The surface to be covered is a helical stretch at the end of the target's chain, together with nearby strands and a loop. It belongs to a DUF2057 family protein from Shewanella, and the binder is a helical miniprotein of 67 residues. Every structure and outcome here is a computed prediction, with nothing measured at the bench.

The target reads: MKNIFTKKTHHILGITFVICSQLYIGTASATTLKTSENLSVVSVNGRSIPSYEKIEVSTEKALIELKYRDNFDTNADDSGNWVTSNSLYLILPFESHKKYELITPTINTEEKARDFIKAPTIQLLVNGHPTGEYKLESQSELFTRMLIGTL

The starting binder reads: DEEEEMEFLRELFREALEQAGFDNPEQIAFLMEQLEENMEEIFEEFAGPNAEEFEERLRRFRRRRRR

The two are predicted to dock like this:
């Protein structure tokens, strides 16, 4: 009786320890990034992001590559009027364990989409709270701004 | 010489990345590769508007390289 009871108690404590360790793995919060549906993340710090993958950011600062893409049908099938940008870039600081969202303004016409692409500005939400507006830059605009800063 | 101008631009861009706070060597190396892919377009957009400062900096870079 004592040996059986002692063995069961020892194994129960060991099982509890393993279960607690595994629960930690499942509950680790990460810094995440989401966008409006008309805006997709192409890469983060140069690592390409598959469209089906959750976007997690592990660095305190990241270069985000984005593309704008939307379809504007007036009375036709889905084959019609795509508006697509070249790559757009944004450098953001990221705090641990926060949810970041990039939100386009309402763009419900092809004309508004083309105007947006000429000077794209988005809203940043952190944990659902608006924190500011940011200009998205072409690769040339970003690199030029950074190079001017060294002069 | 085009190759010299491109090497100078690489050096400036690496400095710019460090000033912006990118301190991960792998991240810097990747961004330098993206610069290489678009070097001519970036050079045209950067050097044109900043020609006097660019040329002065390029002359100093050339002198250092001749040593």

All swaps are in the binder, and each mutant is compared with the parent, the best design so far.

Is p.Glu11Asp + p.Gln19Leu beneficial, detrimental or neutral? Both sites lie in the first helix, with contacts unknown because the starting binder cannot be placed reliably. The prediction is detrimental. The mutant cannot be placed either, so contacts offer no explanation.

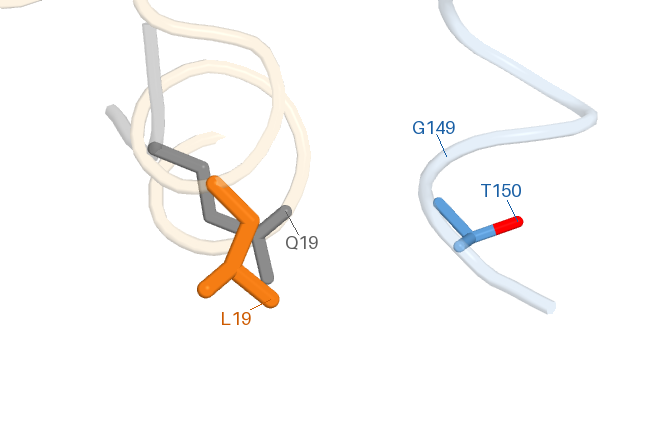
The p.Gln19Leu swap is shown near target Gly149 and Thr150, with the old side chain gray, the new one orange and the target's residues blue. The close-ups each come from a single predicted structure, whose polar contacts are dashed; the discussion ignores those that don't recur across predictions.

Would dropping p.Glu15Met + p.Glu41Arg, in the first and second helices, mean missing a better binder? No, predicted binding is about the same. The position on the target remains uncertain, and the parent stays.

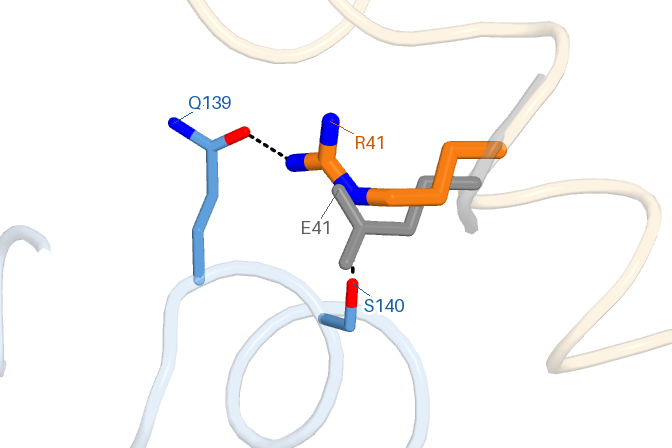
The p.Glu41Arg swap is shown by target Gln139 and Ser140, with the old binder laid onto the new pose.

True or false: p.Leu17Asp + p.Ile42Val, also in the first and second helices, is predicted to bind less tightly than the parent? True, as modelled. There is still no trustworthy pose, though charging one hydrophobic site and shortening another may destabilize the helices.

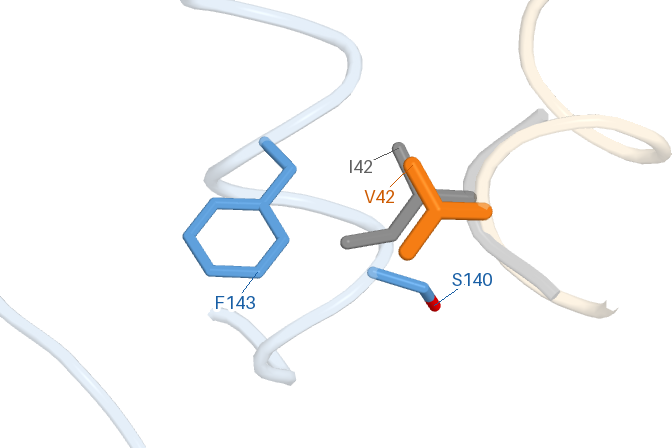
The p.Ile42Val swap is shown by target Ser140 and Phe143, with the old binder laid onto the new pose.

Should we expect p.Leu9Phe + p.Ala20Met, both in the first helix, to boost binding? No, expect little change. The extra hydrophobic bulk leaves the binder without a settled position.

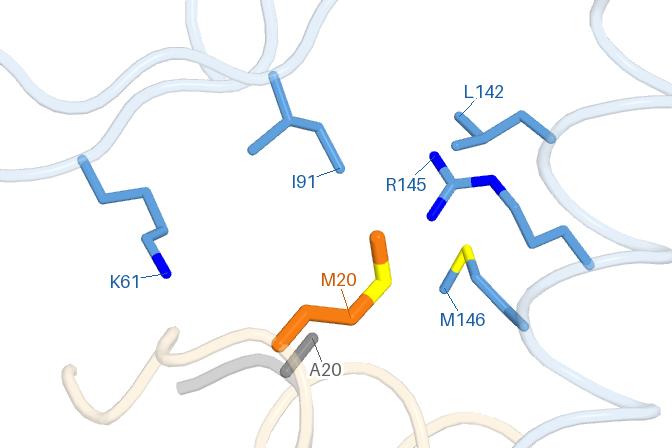
The p.Ala20Met swap is shown near target Lys61, Ile91 and Met146.

How would you class p.Ala20Asn + p.Arg60Glu, in the first and third helices of this unplaced binder? It is predicted to be strongly beneficial, and becomes the parent. A definite pose appears, with Asn20 against target Met146 and Glu60 making no lasting target contact. Asparagine may suit the helix's end, while glutamate may ease repulsion in the arginine-rich tail, but their effects cannot be separated.

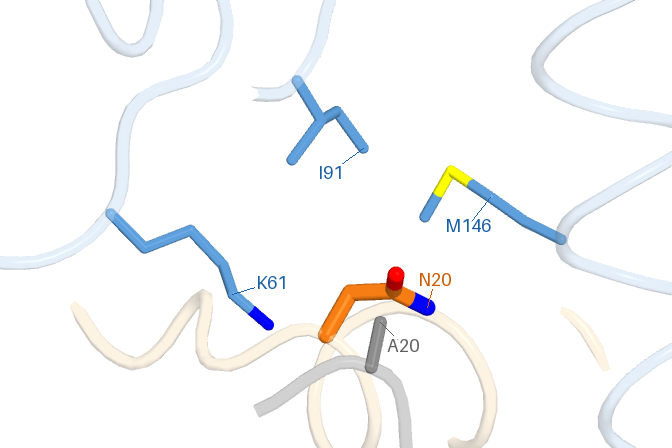
The p.Ala20Asn swap is shown with target Lys61, Ile91 and Met146.

Suppose we discard p.Leu12Met + p.Phe22Thr: do we lose a better binder? Leu12 grazes target Leu147, Thr150 and Leu151, and Phe22, in a loop, rests on target Leu63, Ile91 and Met146. No, predicted binding falls sharply. The pose dissolves, perhaps because threonine is too small and polar to cover that hydrophobic patch.

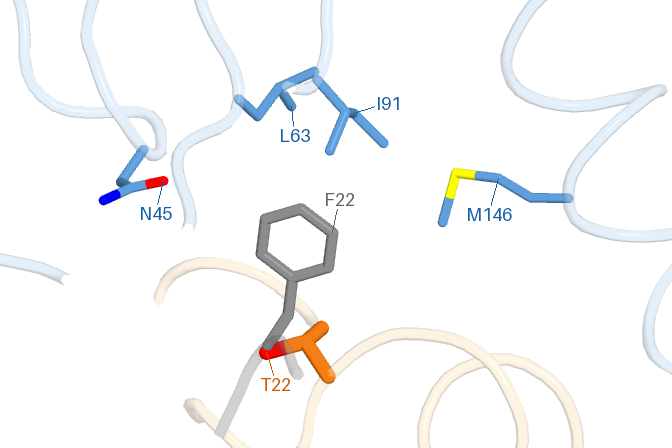
The p.Phe22Thr swap is laid onto the parent's pose near target Leu63, Ile91 and Met146.

Is it true that p.Asn38Leu + p.Glu45Asp loosens modelled binding? These second-helix residues hydrogen-bond to target Gln139 and Ser140, respectively. Yes, predicted binding is weaker. Leu38 still meets Gln139 but cannot hydrogen-bond through its side chain, and the shorter Asp45 only brushes target Ser140 and Thr144. Losing those bonds may be the cost.

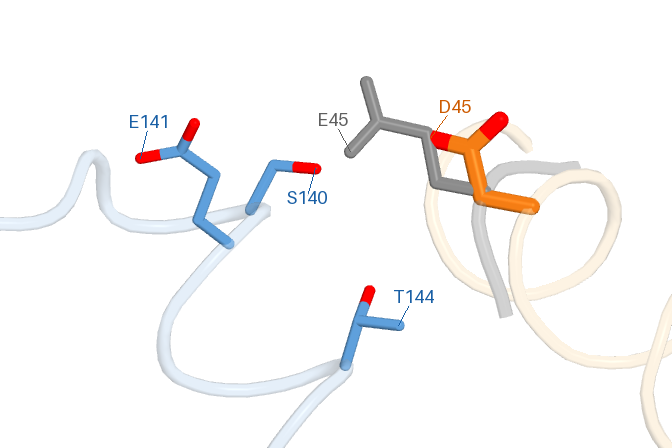
The p.Glu45Asp swap is shown with target Ser140, Glu141 and Thr144.

Is a boost likely from p.Phe13Arg + p.Glu15Asp? In the first helix, Phe13 lies against target Phe143 and Leu147, and Glu15 against target Thr150. No, expect a steep decline. No reliable pose survives, plausibly because a charge now faces a hydrophobic surface.

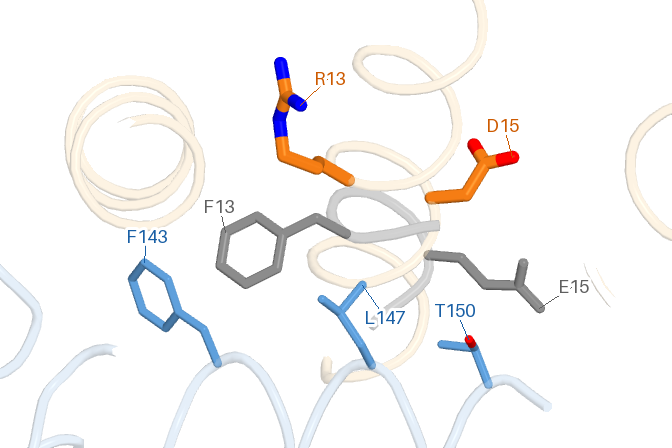
The p.Phe13Arg + p.Glu15Asp swaps are laid onto the parent's pose by target Phe143, Leu147 and Thr150.

Does p.Phe22Leu + p.Leu31Tyr help, hurt or do neither? Phe22 covers target Leu63, Ile91 and Met146, while Leu31, in the second helix, meets target Leu63 and Phe143. It helps, by prediction, and both swaps carry forward. Leu22 contacts target Lys61 and Ile91, and Tyr31 keeps Leu63 while hydrogen-bonding to target Asn45. Tyrosine probably suits a spot where hydrophobic surface borders a polar loop.

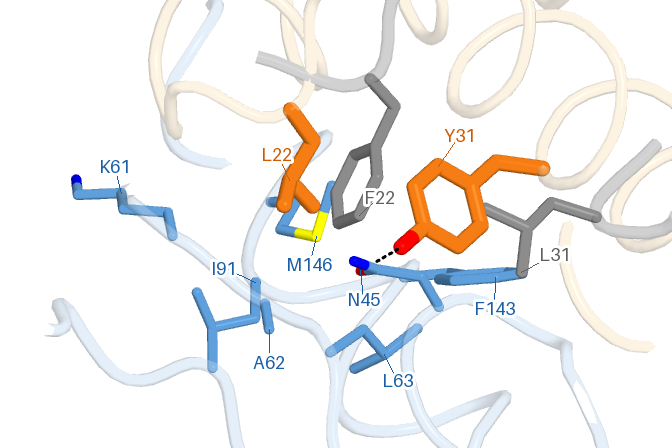
The p.Phe22Leu + p.Leu31Tyr swaps are shown with target Asn45, Lys61, Leu63, Ile91 and Phe143.

I'm tempted to skip p.Ala16Ser + p.Gly21Val; would I miss an improvement? Ala16 sits on target Met146, and the loop's Gly21 skims target Lys61. No, modelled binding is far weaker. Ser16 adds hydrogen bonds to target Thr150 and the Met146 backbone, and Val21 reaches target Lys61, Ala62 and Leu63. Yet Leu22 leaves target Ile91 and Tyr31 loses its hydrogen bond, so the loop may need glycine's flexibility.

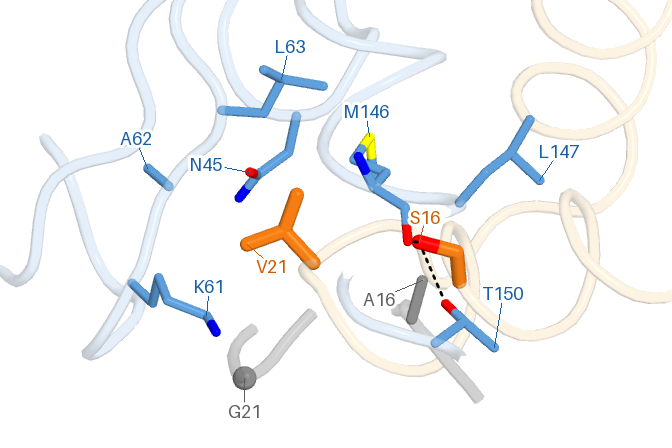
The p.Ala16Ser + p.Gly21Val swaps are shown with target Lys61, Ala62, Leu63, Met146 and Thr150.

True or false: p.Tyr31Phe + p.Phe46Val weakens the computed grip? Tyr31 engages target Asn45 and Leu63, and the binder's Phe46, in the second helix, spans target Leu147, Ile148 and Leu151. True, and the predicted loss is large. Phe31 contacts target Leu63, Leu142 and Phe143 but lacks the bonding hydroxyl, while Val46 meets only target Thr144. Either loss could matter.

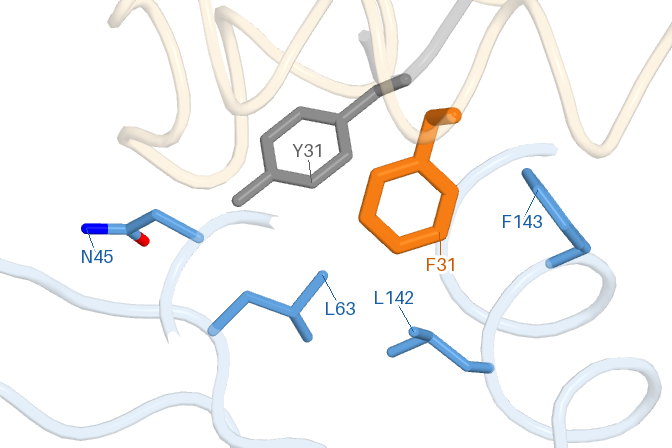
The p.Tyr31Phe swap is shown with target Asn45, Leu63, Leu142 and Phe143.

Should we expect p.Leu22Lys + p.Glu45Tyr to tighten binding? Leu22 touches target Lys61 and Ile91, and the binder's Glu45 hydrogen-bonds to target Ser140. No, expect much weaker binding. The mutant cannot be placed with confidence, perhaps because Lys22 brings like charge near Lys61 and covers Ile91 poorly.

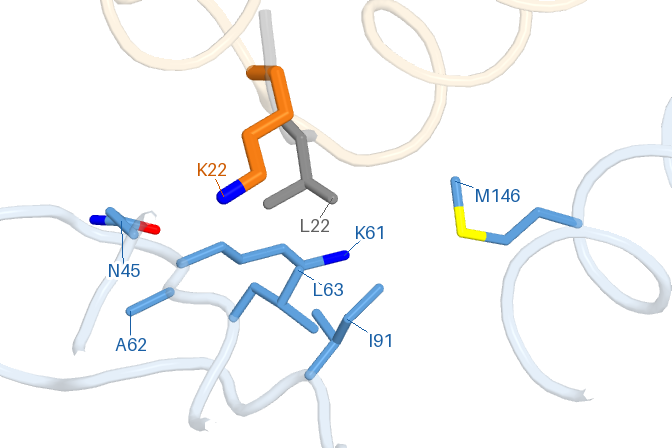
The p.Leu22Lys swap is laid onto the parent's pose near target Lys61, Leu63 and Ile91.

Where does p.Gln34Lys + p.Leu35Tyr fall: beneficial, detrimental or neutral? In the second helix, Gln34 hydrogen-bonds to target Gln139 and leans on target Phe143, which Leu35 just brushes. It is computed to be detrimental. Neither replacement holds a steady target contact, suggesting that glutamine's amide fits here better than a charged amine.

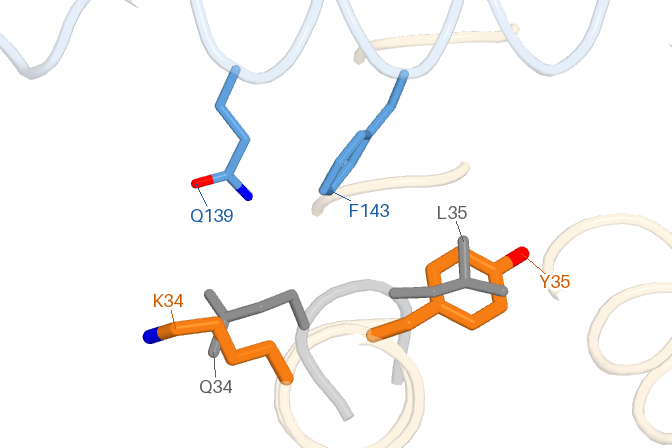
The p.Gln34Lys + p.Leu35Tyr swaps are shown with target Gln139 and Phe143.

Would leaving out p.Gln19Met + p.Phe46Ile cost us a better design? Gln19 grazes target Gly149 and Thr150, and Phe46 covers target Leu147, Ile148 and Leu151. No, predicted binding declines. Met19 settles on Thr150, but Ile46, like valine before it, reaches only target Thr144. That hydrophobic cluster seems to need a larger side chain.

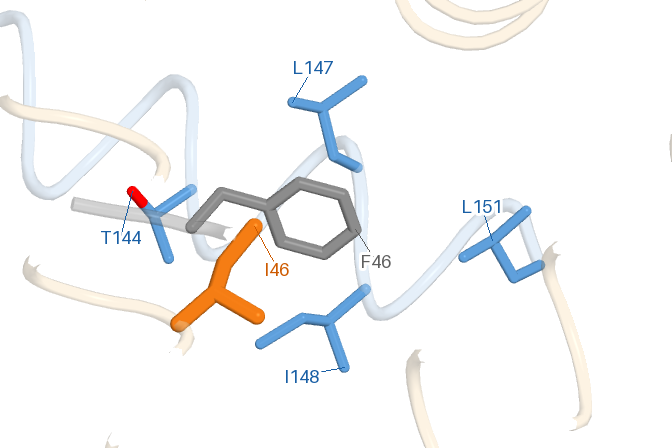
The p.Phe46Ile swap is shown with target Thr144, Leu147, Ile148 and Leu151.

Is p.Leu12Val + p.Asn50Asp predicted to bind less tightly than the parent? Leu12 lightly touches target Leu147, Thr150 and Leu151, while Asn50, in a loop, lies against target Ile148 and Leu151. Yes, far less tightly in the prediction. Val12 contacts Leu151, but Asp50 disengages, perhaps because its charge is unwelcome beside those hydrophobic residues.

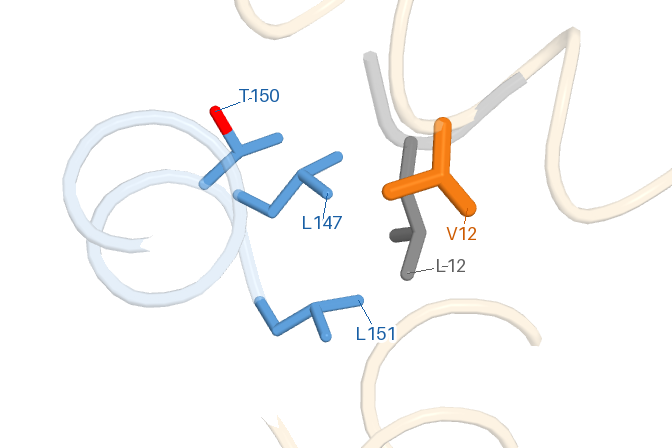
The p.Leu12Val swap is shown with target Leu147, Thr150 and Leu151.

Can we expect a gain from p.Leu22Glu + p.Leu35Glu? Leu22 rests on target Lys61 and Ile91, and Leu35 skims target Phe143. No, a large drop is predicted, and the pose is lost. With threonine, lysine and glutamate all appearing in mutants predicted to be weaker, position 22 probably needs hydrophobic character, though each came with another swap.

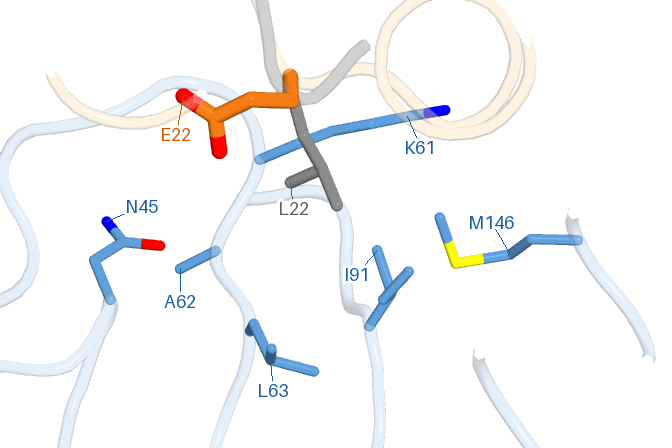
The p.Leu22Glu swap is laid onto the parent's pose near target Lys61, Leu63 and Ile91.

What is your verdict on p.Gln27Ile + p.Glu45Arg? In the second helix, Gln27 touches and hydrogen-bonds to target Asn45, and Glu45 hydrogen-bonds to target Ser140. The prediction is strongly beneficial, making this the new parent. Both bonds go, but Ile27 stays against target Asn45 and Arg45 lies along target Ser140 and Thr144. Tyr31 shifts its hydrogen bond to the backbone of target Gly46 and gains target Phe143. Arginine's reach and its charge near target Glu141 may help, although no salt bridge is seen and neither swap is tested alone.

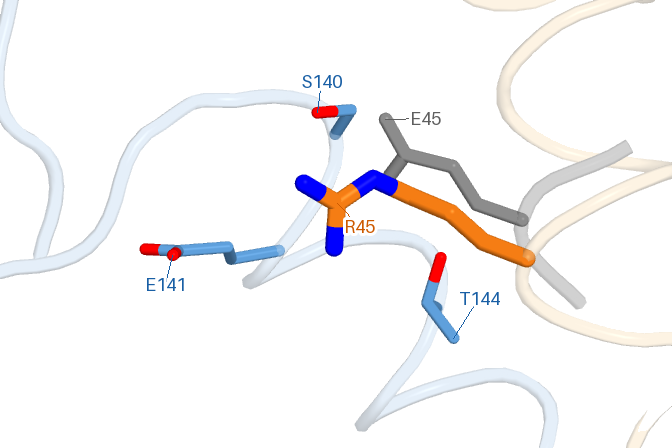
The p.Glu45Arg swap is shown with target Ser140, Glu141 and Thr144.

If we set aside p.Leu17Pro + p.Arg57Ala, does a better binder slip past? Leu17 meets target Met146, and Arg57, in the third helix, hydrogen-bonds to the backbone of target Thr150. No, computed binding is much weaker. Pro17 scarcely reaches Met146 and likely distorts its helix, while Ala57 touches target Leu151 without making the bond.

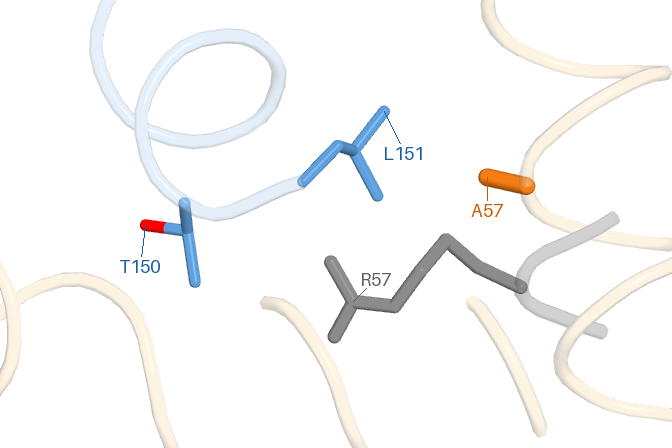
The p.Arg57Ala swap is shown with target Thr150 and Leu151.

True or false: p.Phe13Arg + p.Arg57Met loosens modelled binding? Phe13 covers target Phe143 and Leu147, and Arg57 bonds to the target's Thr150 backbone. True, by a wide predicted margin. The pose again vanishes with arginine at 13, which suggests that this site needs a hydrophobe, though methionine also forfeits the bond at 57.

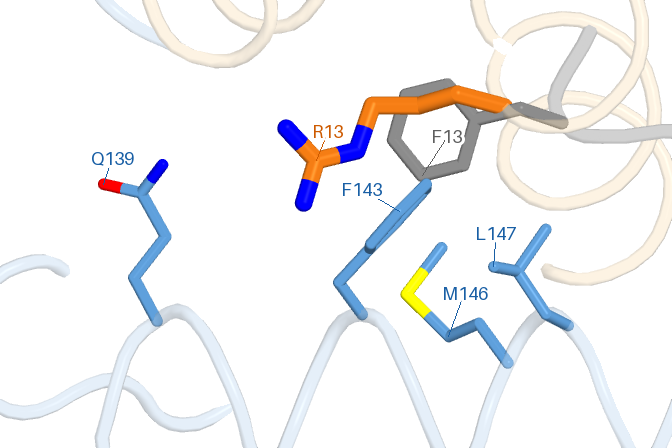
The p.Phe13Arg swap is shown with target Gln139, Phe143, Met146 and Leu147.

The best design overall carries p.Ala20Asn + p.Phe22Leu + p.Gln27Ile + p.Leu31Tyr + p.Glu45Arg + p.Arg60Glu. It has a confidently modelled interface and is predicted to bind far better than the start.

Its sequence reads: DEEEEMEFLRELFREALEQNGLDNPEIIAFYMEQLEENMEEIFERFAGPNAEEFEERLREFRRRRRR

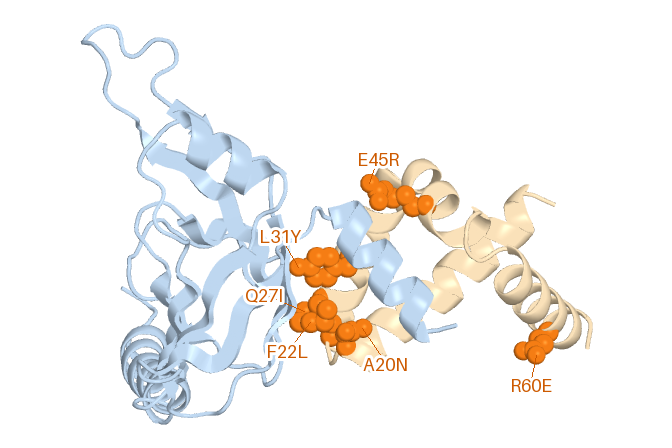
The final complex is shown with the target pale blue, the binder pale orange and the side chains that differ from the start as orange spheres.

So what does this target want? The predictions favor hydrophobic cover for its helix, with the binder's Phe13 on target Phe143 and Leu147, Ala16 and Leu17 on target Met146, and Phe46 across target Leu147, Ile148 and Leu151. Toward the strands, they favor Asn20 by target Ile91, a hydrophobe at 22 by target Ala62 and Leu63, and Ile27 and Tyr31 against the target's Asn45 loop, the tyrosine offering both a ring and a hydroxyl.

Around that core, they favor the binder's amides at 34 and 38 for target Gln139, Arg45 along target Ser140 and Thr144, and Arg57 for the target's Thr150 backbone. They disfavor charge at binder positions 13, 22 and 50, smaller side chains at 46, bulk at 21 and proline at 17. Since every mutant pairs two swaps, each of these preferences remains an inference.